# Mutating a minibinder against a LuxR family regulator

The target is a LuxR family transcriptional regulator from Betaproteobacteria.

Target sequence: MSASRLVLASSRPDRTEAMRAFEAGCVGYCHAFADRETLQQVQEVVAAGNVWVGRELMQQLLAAASHAAARRPAADAGWSAGLTEREREVSELAANGVSNRDIALRCRITERTVKAHLAAVFHKLNVTDRLQLALRVHGIS

Starting minibinder: MPEKIIIKNLFQDEDSPEPEEIEEVVVERPGNTFIYIKATVPPELREEYLERFERAKELFLEVFAEQ

Predicted structure:
């Protein structure tokens, strides 16, 4: 279990199923009929030890959460305020599930540098992991 | 043994309002990644959907096993 990674692929994804999957220890939740490009992203993210959540499911989860929280001030529309250009670029790729290795390749930097950028981003945005980062980037928190 | 991807049914809740059919698929891949493919198929559409699920299984195998 400690070394295992679980991914659930569902032909009828929904919020309740996703929550149960993540509570059971899944690190990915996607549509059973996702295309090759999406599955490649899922594989890369999960193999790197990160969590994959598709955009549609993310929006469903965040819509439910927004009813419990007050609306954010308009300043939240600038989620990348205070980030360097490189930090913004790395954040957008990470929020879409791109692995640190592939981020490094696309940005022409080392994986170590990607990790340093993400650590700085996590600190500046007051988030603790890539799921929270994805929520911020996609306009939910 | 711990270096494989396994797809299996994640649901064990008898009170779930889930559909009548659930398929499990086991995909083996180094790194102990388990992929659960849940198939929700009305019985009258079972034949039509089986080919789609087989294609999906093949695609998962290709992507997750190519490492």
């Amino acid at each position: 279990m400690s070394a295992s990674r679980l991914v659930l692929a569902s032909s009828r994804p929904d919020r309740t199923e996703a929550m149960r999957a993540f509570e059971a220890g899944c690190v990915g939740y996607c549509h059973a009929f996702a295309d090759r490009e999406t599955l490649q992203q899922v594989q890369e993210v999960v193999a790197a030890g990160n969590v994959w959540v598709g955009r549609e499911l993310m929006q469903q989860l965040l819509a439910a959460a927004s009813h419990a929280a007050a609306r954010r001030p308009a300043a939240d529309a600038g989620w990348s305020a205070g980030l360097t250009e490189r930090e913004r670029e790395v954040s957008e790729l990470a929020a879409n599930g791109v692995s640190n290795r592939d981020i490094a390749l696309r940005c022409r930097i080392t994986e170590r540098t990607v990790k340093a950028h993400l650590a700085a981003v996590f600190h500046k945005l007051n988030v603790t992991d890539r799921l929270q980062l994805a929520l911020r980037v996609h306009g939910i928190s | 043994m711990p270096e494989k991807i396994i797809i299996k049914n994640l649901f064990q809740d008898e009170d779930s309002p889930e559909p009548e059919e659930i398929e499990e698929v086991v995909v083996e891949r180094p790194g102990n990644t388990f992929i659960y493919i849940k198939a929700t198929v009305p019985p009258e559409l079972r034949e039509e959907y089986l080919e789609r699920f087989e294609r999906a299984k093949e695609l998962f195998l290709e992507v997750f096993a190519e490492q």

All structures here are modeled, and every verdict on binding is a prediction drawn from them rather than a measurement.

## Design 1: L10P, F60L and F64E

Combining L10P, F60L and F64E is predicted to be deleterious. In the starting binder, L10 of helix 1 rests against target L8. On helix 2, F60 sits among target A9, C30 and L39, and F64 lies against target Q43.

The mutant cannot be placed reliably, so its contacts are unknown. Proline may disturb helix 1, leucine may underfill the site of F60, and glutamate trades an aromatic surface for a charge, but these effects cannot be separated. The starting binder remains the incumbent.

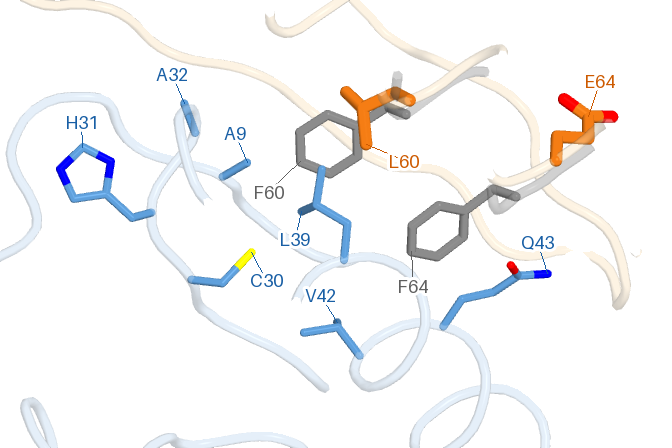
F60L and F64E near target A9, C30, L39 and Q43, with old side chains in gray, new ones in orange and target residues in blue. The close-ups each come from a single predicted structure, whose polar contacts are dashed; the description keeps to bonds found in a majority of the models.

## Design 2: F34P, Y36F and K38H

With F34P, Y36F and K38H, computed binding goes down. All three lie on binder strand 2, which pairs with the target through backbone hydrogen bonds: F34 with target R5 and V7, Y36 with V7 and A9, and K38 with A9 and S11. K38 also forms a salt bridge with target E17.

No trustworthy pose emerges. Proline lacks the amide hydrogen that strand pairing needs, and a short, mostly neutral histidine would struggle to replace the lysine, so either could contribute.

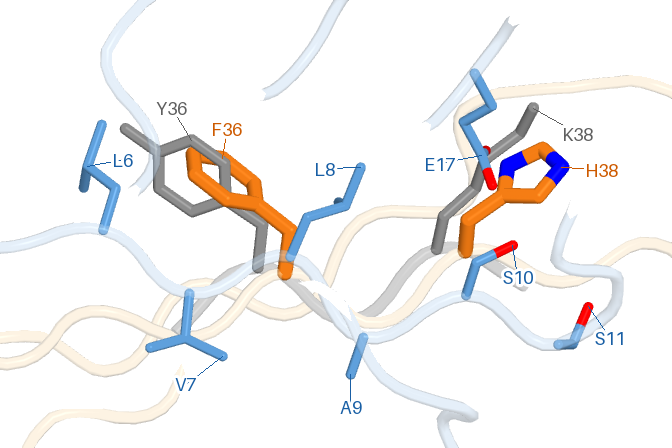
K38H and Y36F alongside target residues L6 through S11 and E17.

## Design 3: P19E

P19E is predicted to be neutral. The proline sits in a binder loop with no lasting hold on the target, while the glutamate forms a salt bridge with target R12. The ion pair may only just repay the cost of shedding water and loosening the loop. The mutation is not kept.

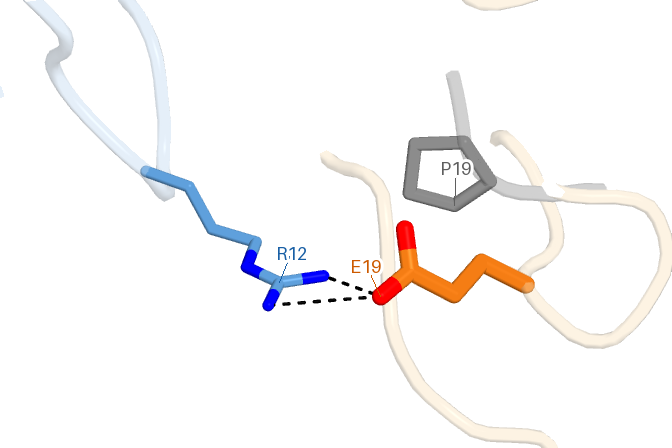
P19E beside target R12.

## Design 4: I37G, R52Q and F53T

Together, I37G, R52Q and F53T are expected to hurt. In the incumbent, I37 on strand 2 contacts target A9, while R52 and F53 on helix 2 lean against target F33. The model gives no dependable placement for the mutant. Each mutation shrinks a side chain, and glycine also favors strands poorly, so lost packing and a looser backbone are plausible causes.

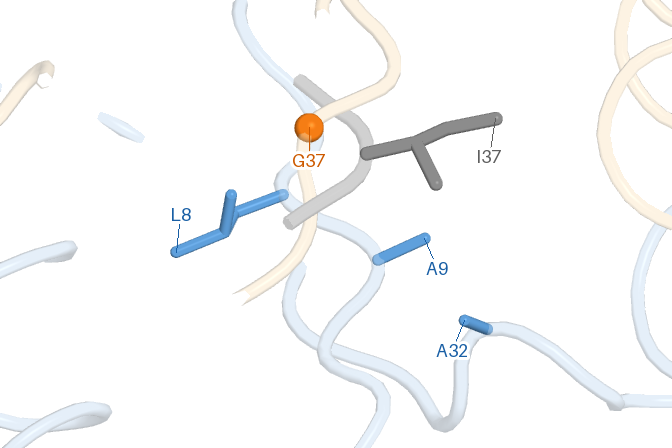
I37G with target L8, A9 and A32.

## Design 5: F53L

F53L is predicted to be beneficial. The phenylalanine on helix 2 lies against target F33, whereas the leucine only grazes it. Elsewhere, binder E14 gains a salt bridge with target R12. Lighter contact is no obvious explanation, though leucine may fit more comfortably beside the target's ring while keeping the spot hydrophobic. This design becomes the incumbent.

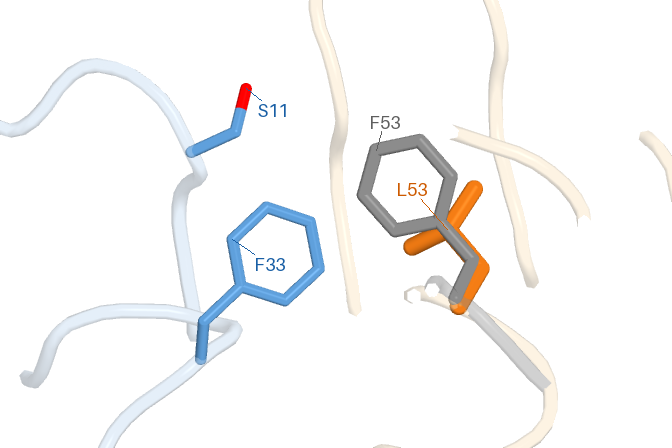
F53L with target S11 and F33.

## Design 6: E28I

Computed binding goes up sharply with E28I. Position 28 is on binder strand 1, and neither side chain makes sustained contact with the target. The salt bridge to target R12 does pass from binder E14 to E21, but the contacts do not account for so large a change.

Isoleucine favors strand conformations, so it may steady the binder's own sheet. E28I is carried forward with F53L.

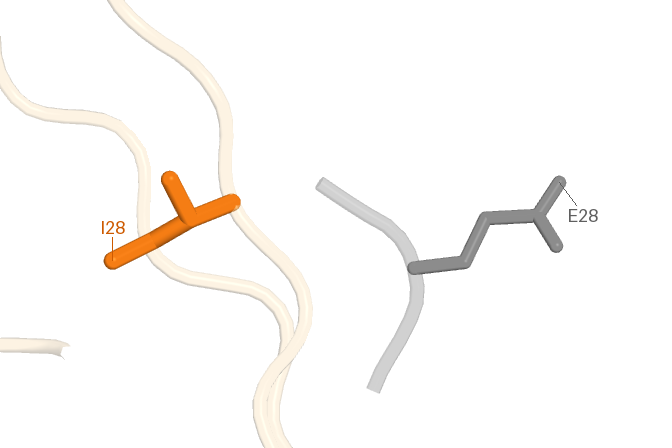
E28I, with the old binder overlaid on the new pose and no target residue near enough to draw.

## Design 7: I6T, F34K and Y36I

Predicted binding is essentially unchanged by I6T, F34K and Y36I. Position 6 on helix 1 has no persistent target contact before or after. Binder K34 retains the contact with target S4 and adds L6, while I36 meets target L8 where the tyrosine meets L6. Both strand positions keep their backbone hydrogen bonds, suggesting that the pairing matters more here than the aromatic rings. The incumbent stays.

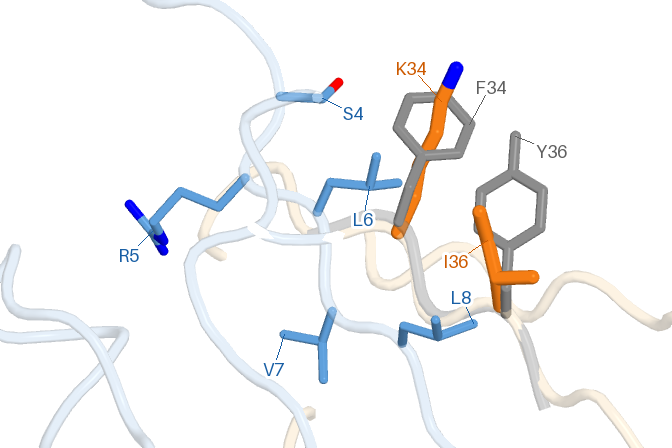
F34K and Y36I along target residues S4 through L8.

## Design 8: A39G

A39G is predicted to destabilize the complex. The alanine, on binder strand 2, brushes target S11 and F33. Glycine keeps only the faint S11 contact, and nearby binder I37 loses its contact with target A32. Removing the methyl group may loosen this end of the strand, at least among the incumbent's surrounding side chains.

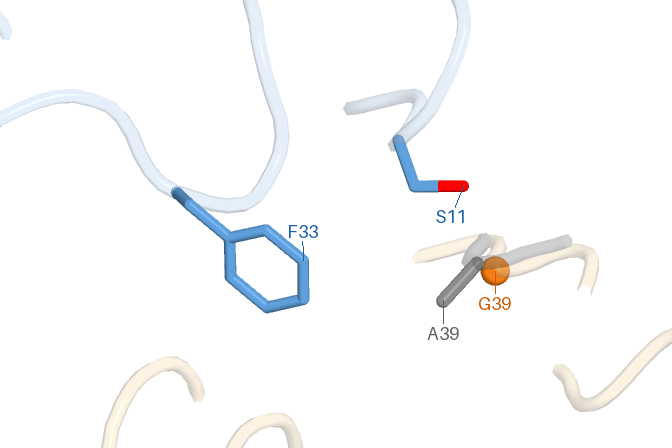
A39G near target S11 and F33.

## Design 9: E18Y, I37F and L59P

With E18Y, I37F and L59P, predicted binding is greatly reduced. Binder L59 nestles against target R36 and L39, which proline scarcely reaches. The loop residue Y18 skims target R12, and F37 contacts target A9 instead of A32. Binder Y36 gains target L8, while Y49 loses target F33.

A proline within helix 2 could distort its whole binding face, but the bulkier residue at 37 might also displace the helix.

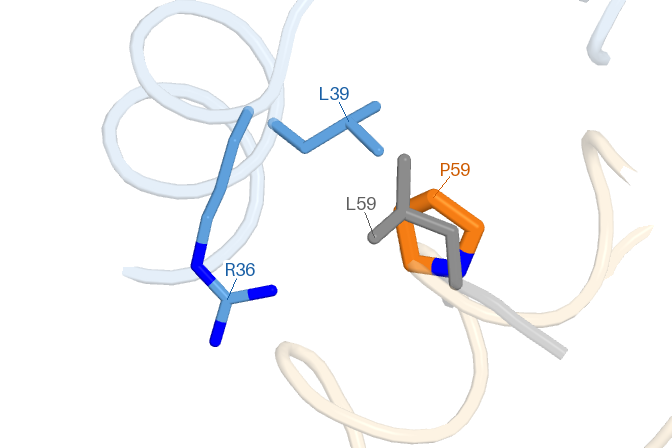
L59P with target R36 and L39, the old binder superposed on the new pose.

## Design 10: L53F

The reversion L53F is expected to hurt. Either side chain makes only marginal contact with target F33 in this background. With phenylalanine restored, binder F34 and Y36 pick up target L6 and L8 respectively, but I37 loses target A32. The larger ring may shift how helix 2 and strand 2 sit together. The result agrees with design 5, and leucine stays.

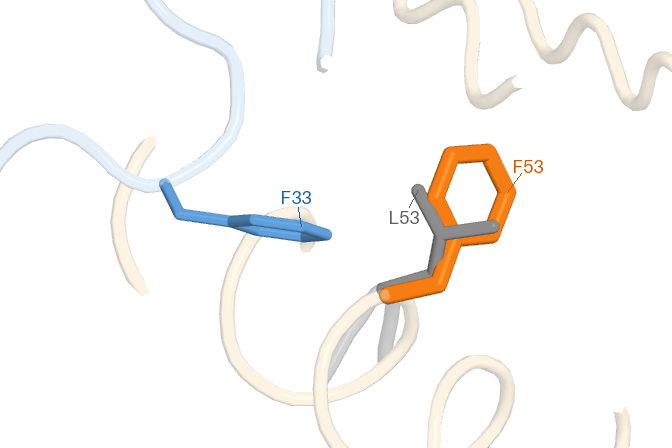
L53F next to target F33.

## Design 11: F34K

On its own, F34K leaves computed binding about where it is. The backbone hydrogen bonds to target R5 and V7 persist, and the side-chain contact moves from target S4 to L6. Binder Y36 gives up target L6, while Q67 gains target Q43. Lysine's long aliphatic stem apparently serves as well as a ring here, and the incumbent is retained.

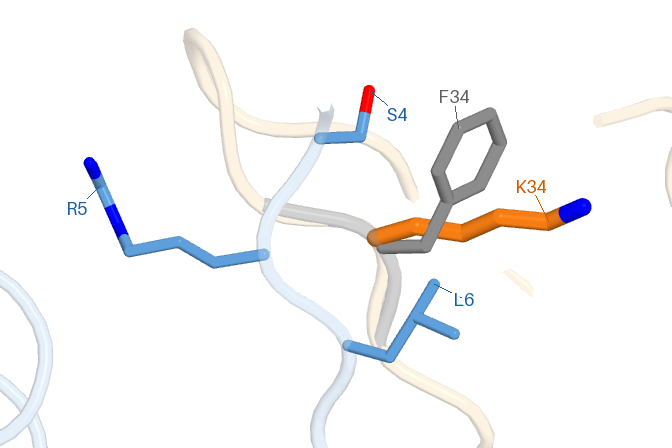
F34K with target S4, R5 and L6.

## Design 12: E21M, R52L and L59D

The set E21M, R52L and L59D is predicted to be neutral. Binder M21 forfeits the salt bridge and merely brushes target R12, while L52 maintains contact with target F33. D59 loses target R36 and hardly reaches L39. Binder N32 gains a hydrogen bond to the backbone of target A3.

The lost contacts may be dispensable, or gains and losses may cancel. None of these mutations is kept.

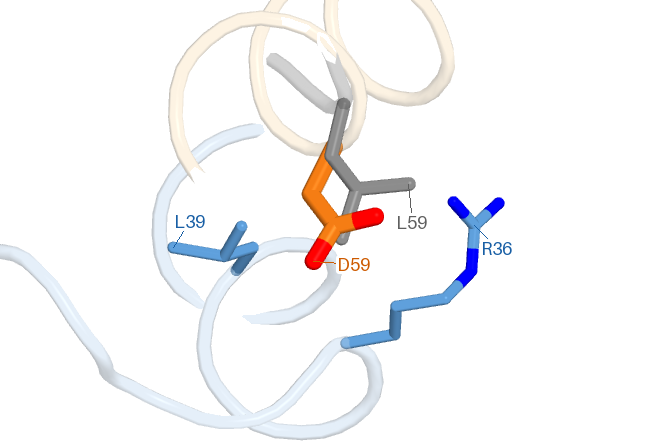
L59D with target R36 and L39, the old binder overlaid on the new pose.

## Design 13: E21D

E21D makes no appreciable difference to predicted binding. Aspartate still forms the salt bridge with target R12, and binder N32 again gains a hydrogen bond to the backbone of target A3. The binder's loop seems flexible enough to accommodate an acid shorter by one methylene. E21 stays.

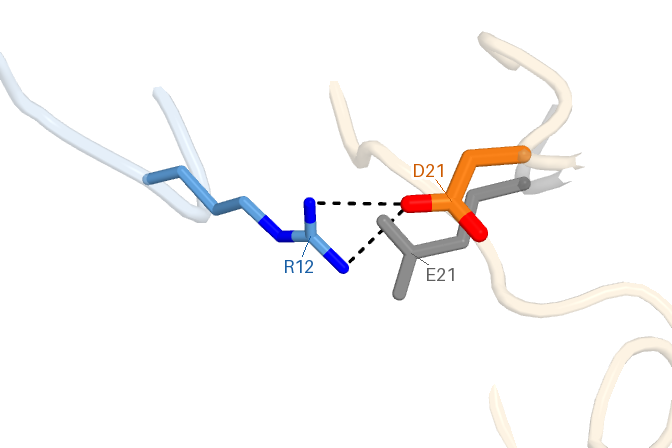
E21D beside target R12.

## Design 14: E66H

E66H is expected neither to help nor to hurt. The position is in the binder's C-terminal tail, where glutamate and histidine alike make only glancing contact with target Q43. A residue this peripheral probably faces mostly solvent, so its charge matters little.

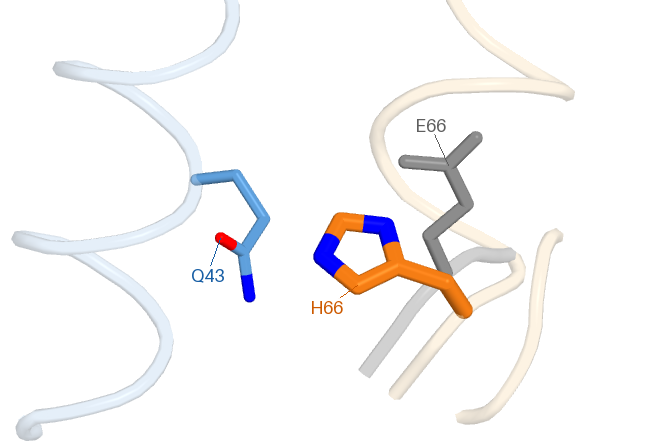
E66H near target Q43.

## Design 15: F34Q, F60H and E62W

Computed binding falls steeply with F34Q, F60H and E62W. The mutant's position on the target is uncertain, so only the incumbent's contacts offer clues. Histidine brings polarity to the site among target A9, C30 and L39, and tryptophan cannot reproduce the salt bridge from binder E62 to target R36.

Since position 34 tolerates lysine and glutamine can still pair as a strand, suspicion falls on the helix 2 mutations, though neither is tested alone.

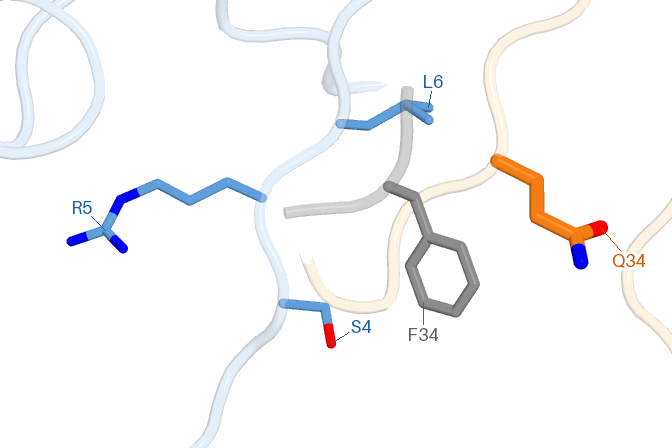
F34Q with target S4, R5 and L6, the variant superposed on the earlier design's pose.

## Design 16: F34K, A39G and Y49M

F34K, A39G and Y49M together are predicted to stabilize the complex. Binder K34 preserves the strand pairing and contacts target L6, which Y36 releases. G39 again only skims target S11. On helix 2, M49 takes over the tyrosine's contact with target F33, and L53 now settles against that ring too.

In the same background, F34K alone is predicted to be neutral and A39G deleterious, which points to Y49M or to its interplay with them. Flexible methionine might let the helix close around target F33, perhaps using room left by glycine, but Y49M is not tested alone. All three mutations enter the new incumbent.

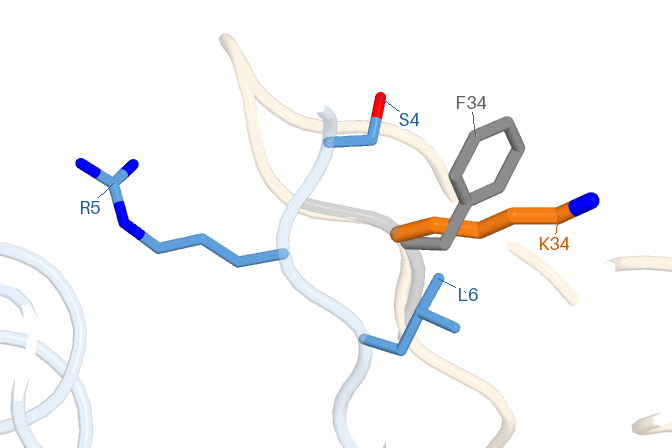
F34K alongside target S4, R5 and L6.

## Design 17: A56D

Predicted binding is reduced by A56D. Both alanine and aspartate contact target F33 from helix 2, but with aspartate, binder L53 loses that ring and F60 exchanges target C30 for A32. A carboxylate is costly to bury beside an aromatic face, and its charge or extra bulk probably disturbs the neighboring packing. Alanine is retained.

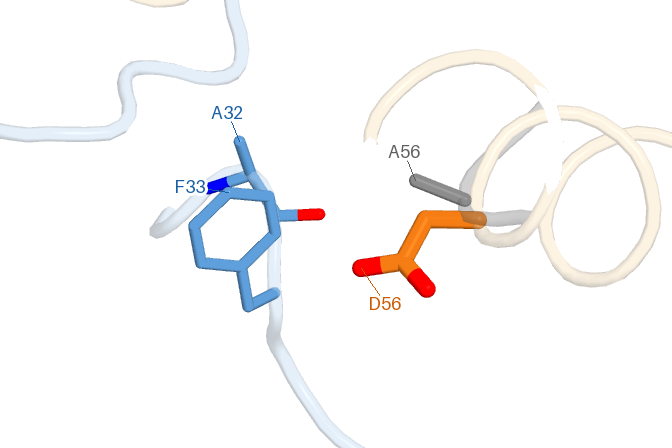
A56D with target A32 and F33.

## Design 18: E21Q

E21Q is predicted to be neutral. The salt bridge from the binder's loop to target R12 becomes a hydrogen bond. Along with the aspartate and methionine variants, this suggests that a charge at position 21 adds little, as is common for exposed ion pairs. The incumbent stands.

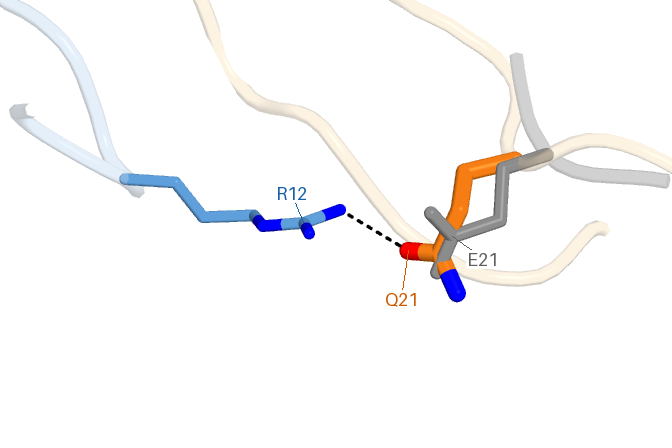
E21Q next to target R12.

## Design 19: Y36F

Computed binding holds about level with Y36F. Both residues make the same backbone hydrogen bonds to target V7 and A9, so the tyrosine hydroxyl appears dispensable. This also makes Y36F an unlikely cause of the predicted loss in design 2, although the background differs. The mutation is not kept.

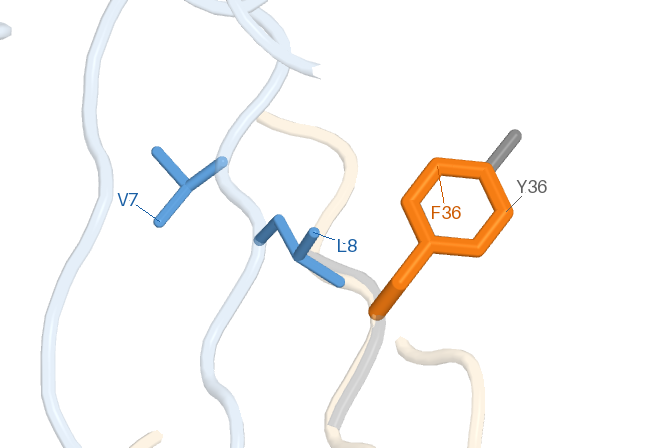
Y36F with target V7 and L8.

## The resulting binder: E28I, F34K, A39G, Y49M and F53L

Design 16 is the best overall. Its predicted binding is greatly improved over the starting binder's, and its interface is modeled with confidence.

Final sequence: MPEKIIIKNLFQDEDSPEPEEIEEVVVIRPGNTKIYIKGTVPPELREEMLERLERAKELFLEVFAEQ

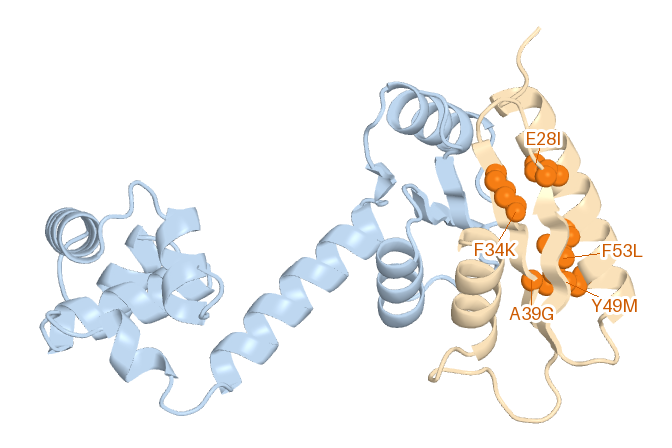
The whole final complex, with the target in pale blue, the binder in pale orange and side chains that differ from the start as orange spheres.

## What this target wants from a binder

The predictions favor a binder strand that pairs with target residues R5 through S11, using the backbones of binder positions 32, 34, 36 and 38. Side chains have some latitude, with phenylalanine or lysine at 34 and tyrosine, phenylalanine or isoleucine at 36. The best design keeps I35 against target V7, I37 against target A32, and K38 paired with target E17.

They also favor a helix that fits closely around target F33, with methionine at binder position 49 (as part of a combination), leucine rather than phenylalanine at 53, and a small, uncharged alanine at 56. Farther along, binder F60 fills the site among target A9, C30 and L39, and E62 pairs with target R36. Both seem worth keeping, although the evidence comes only from combined mutations. Away from the interface, isoleucine is strongly favored over glutamate at binder position 28.

The models argue against aspartate at binder position 56 and glycine at 39 on its own. Less directly, they disfavor proline in the pairing strand or the helices, and shrinking several interface side chains at once. Adjusting charges near target R12 or in the binder's tail is predicted to gain little.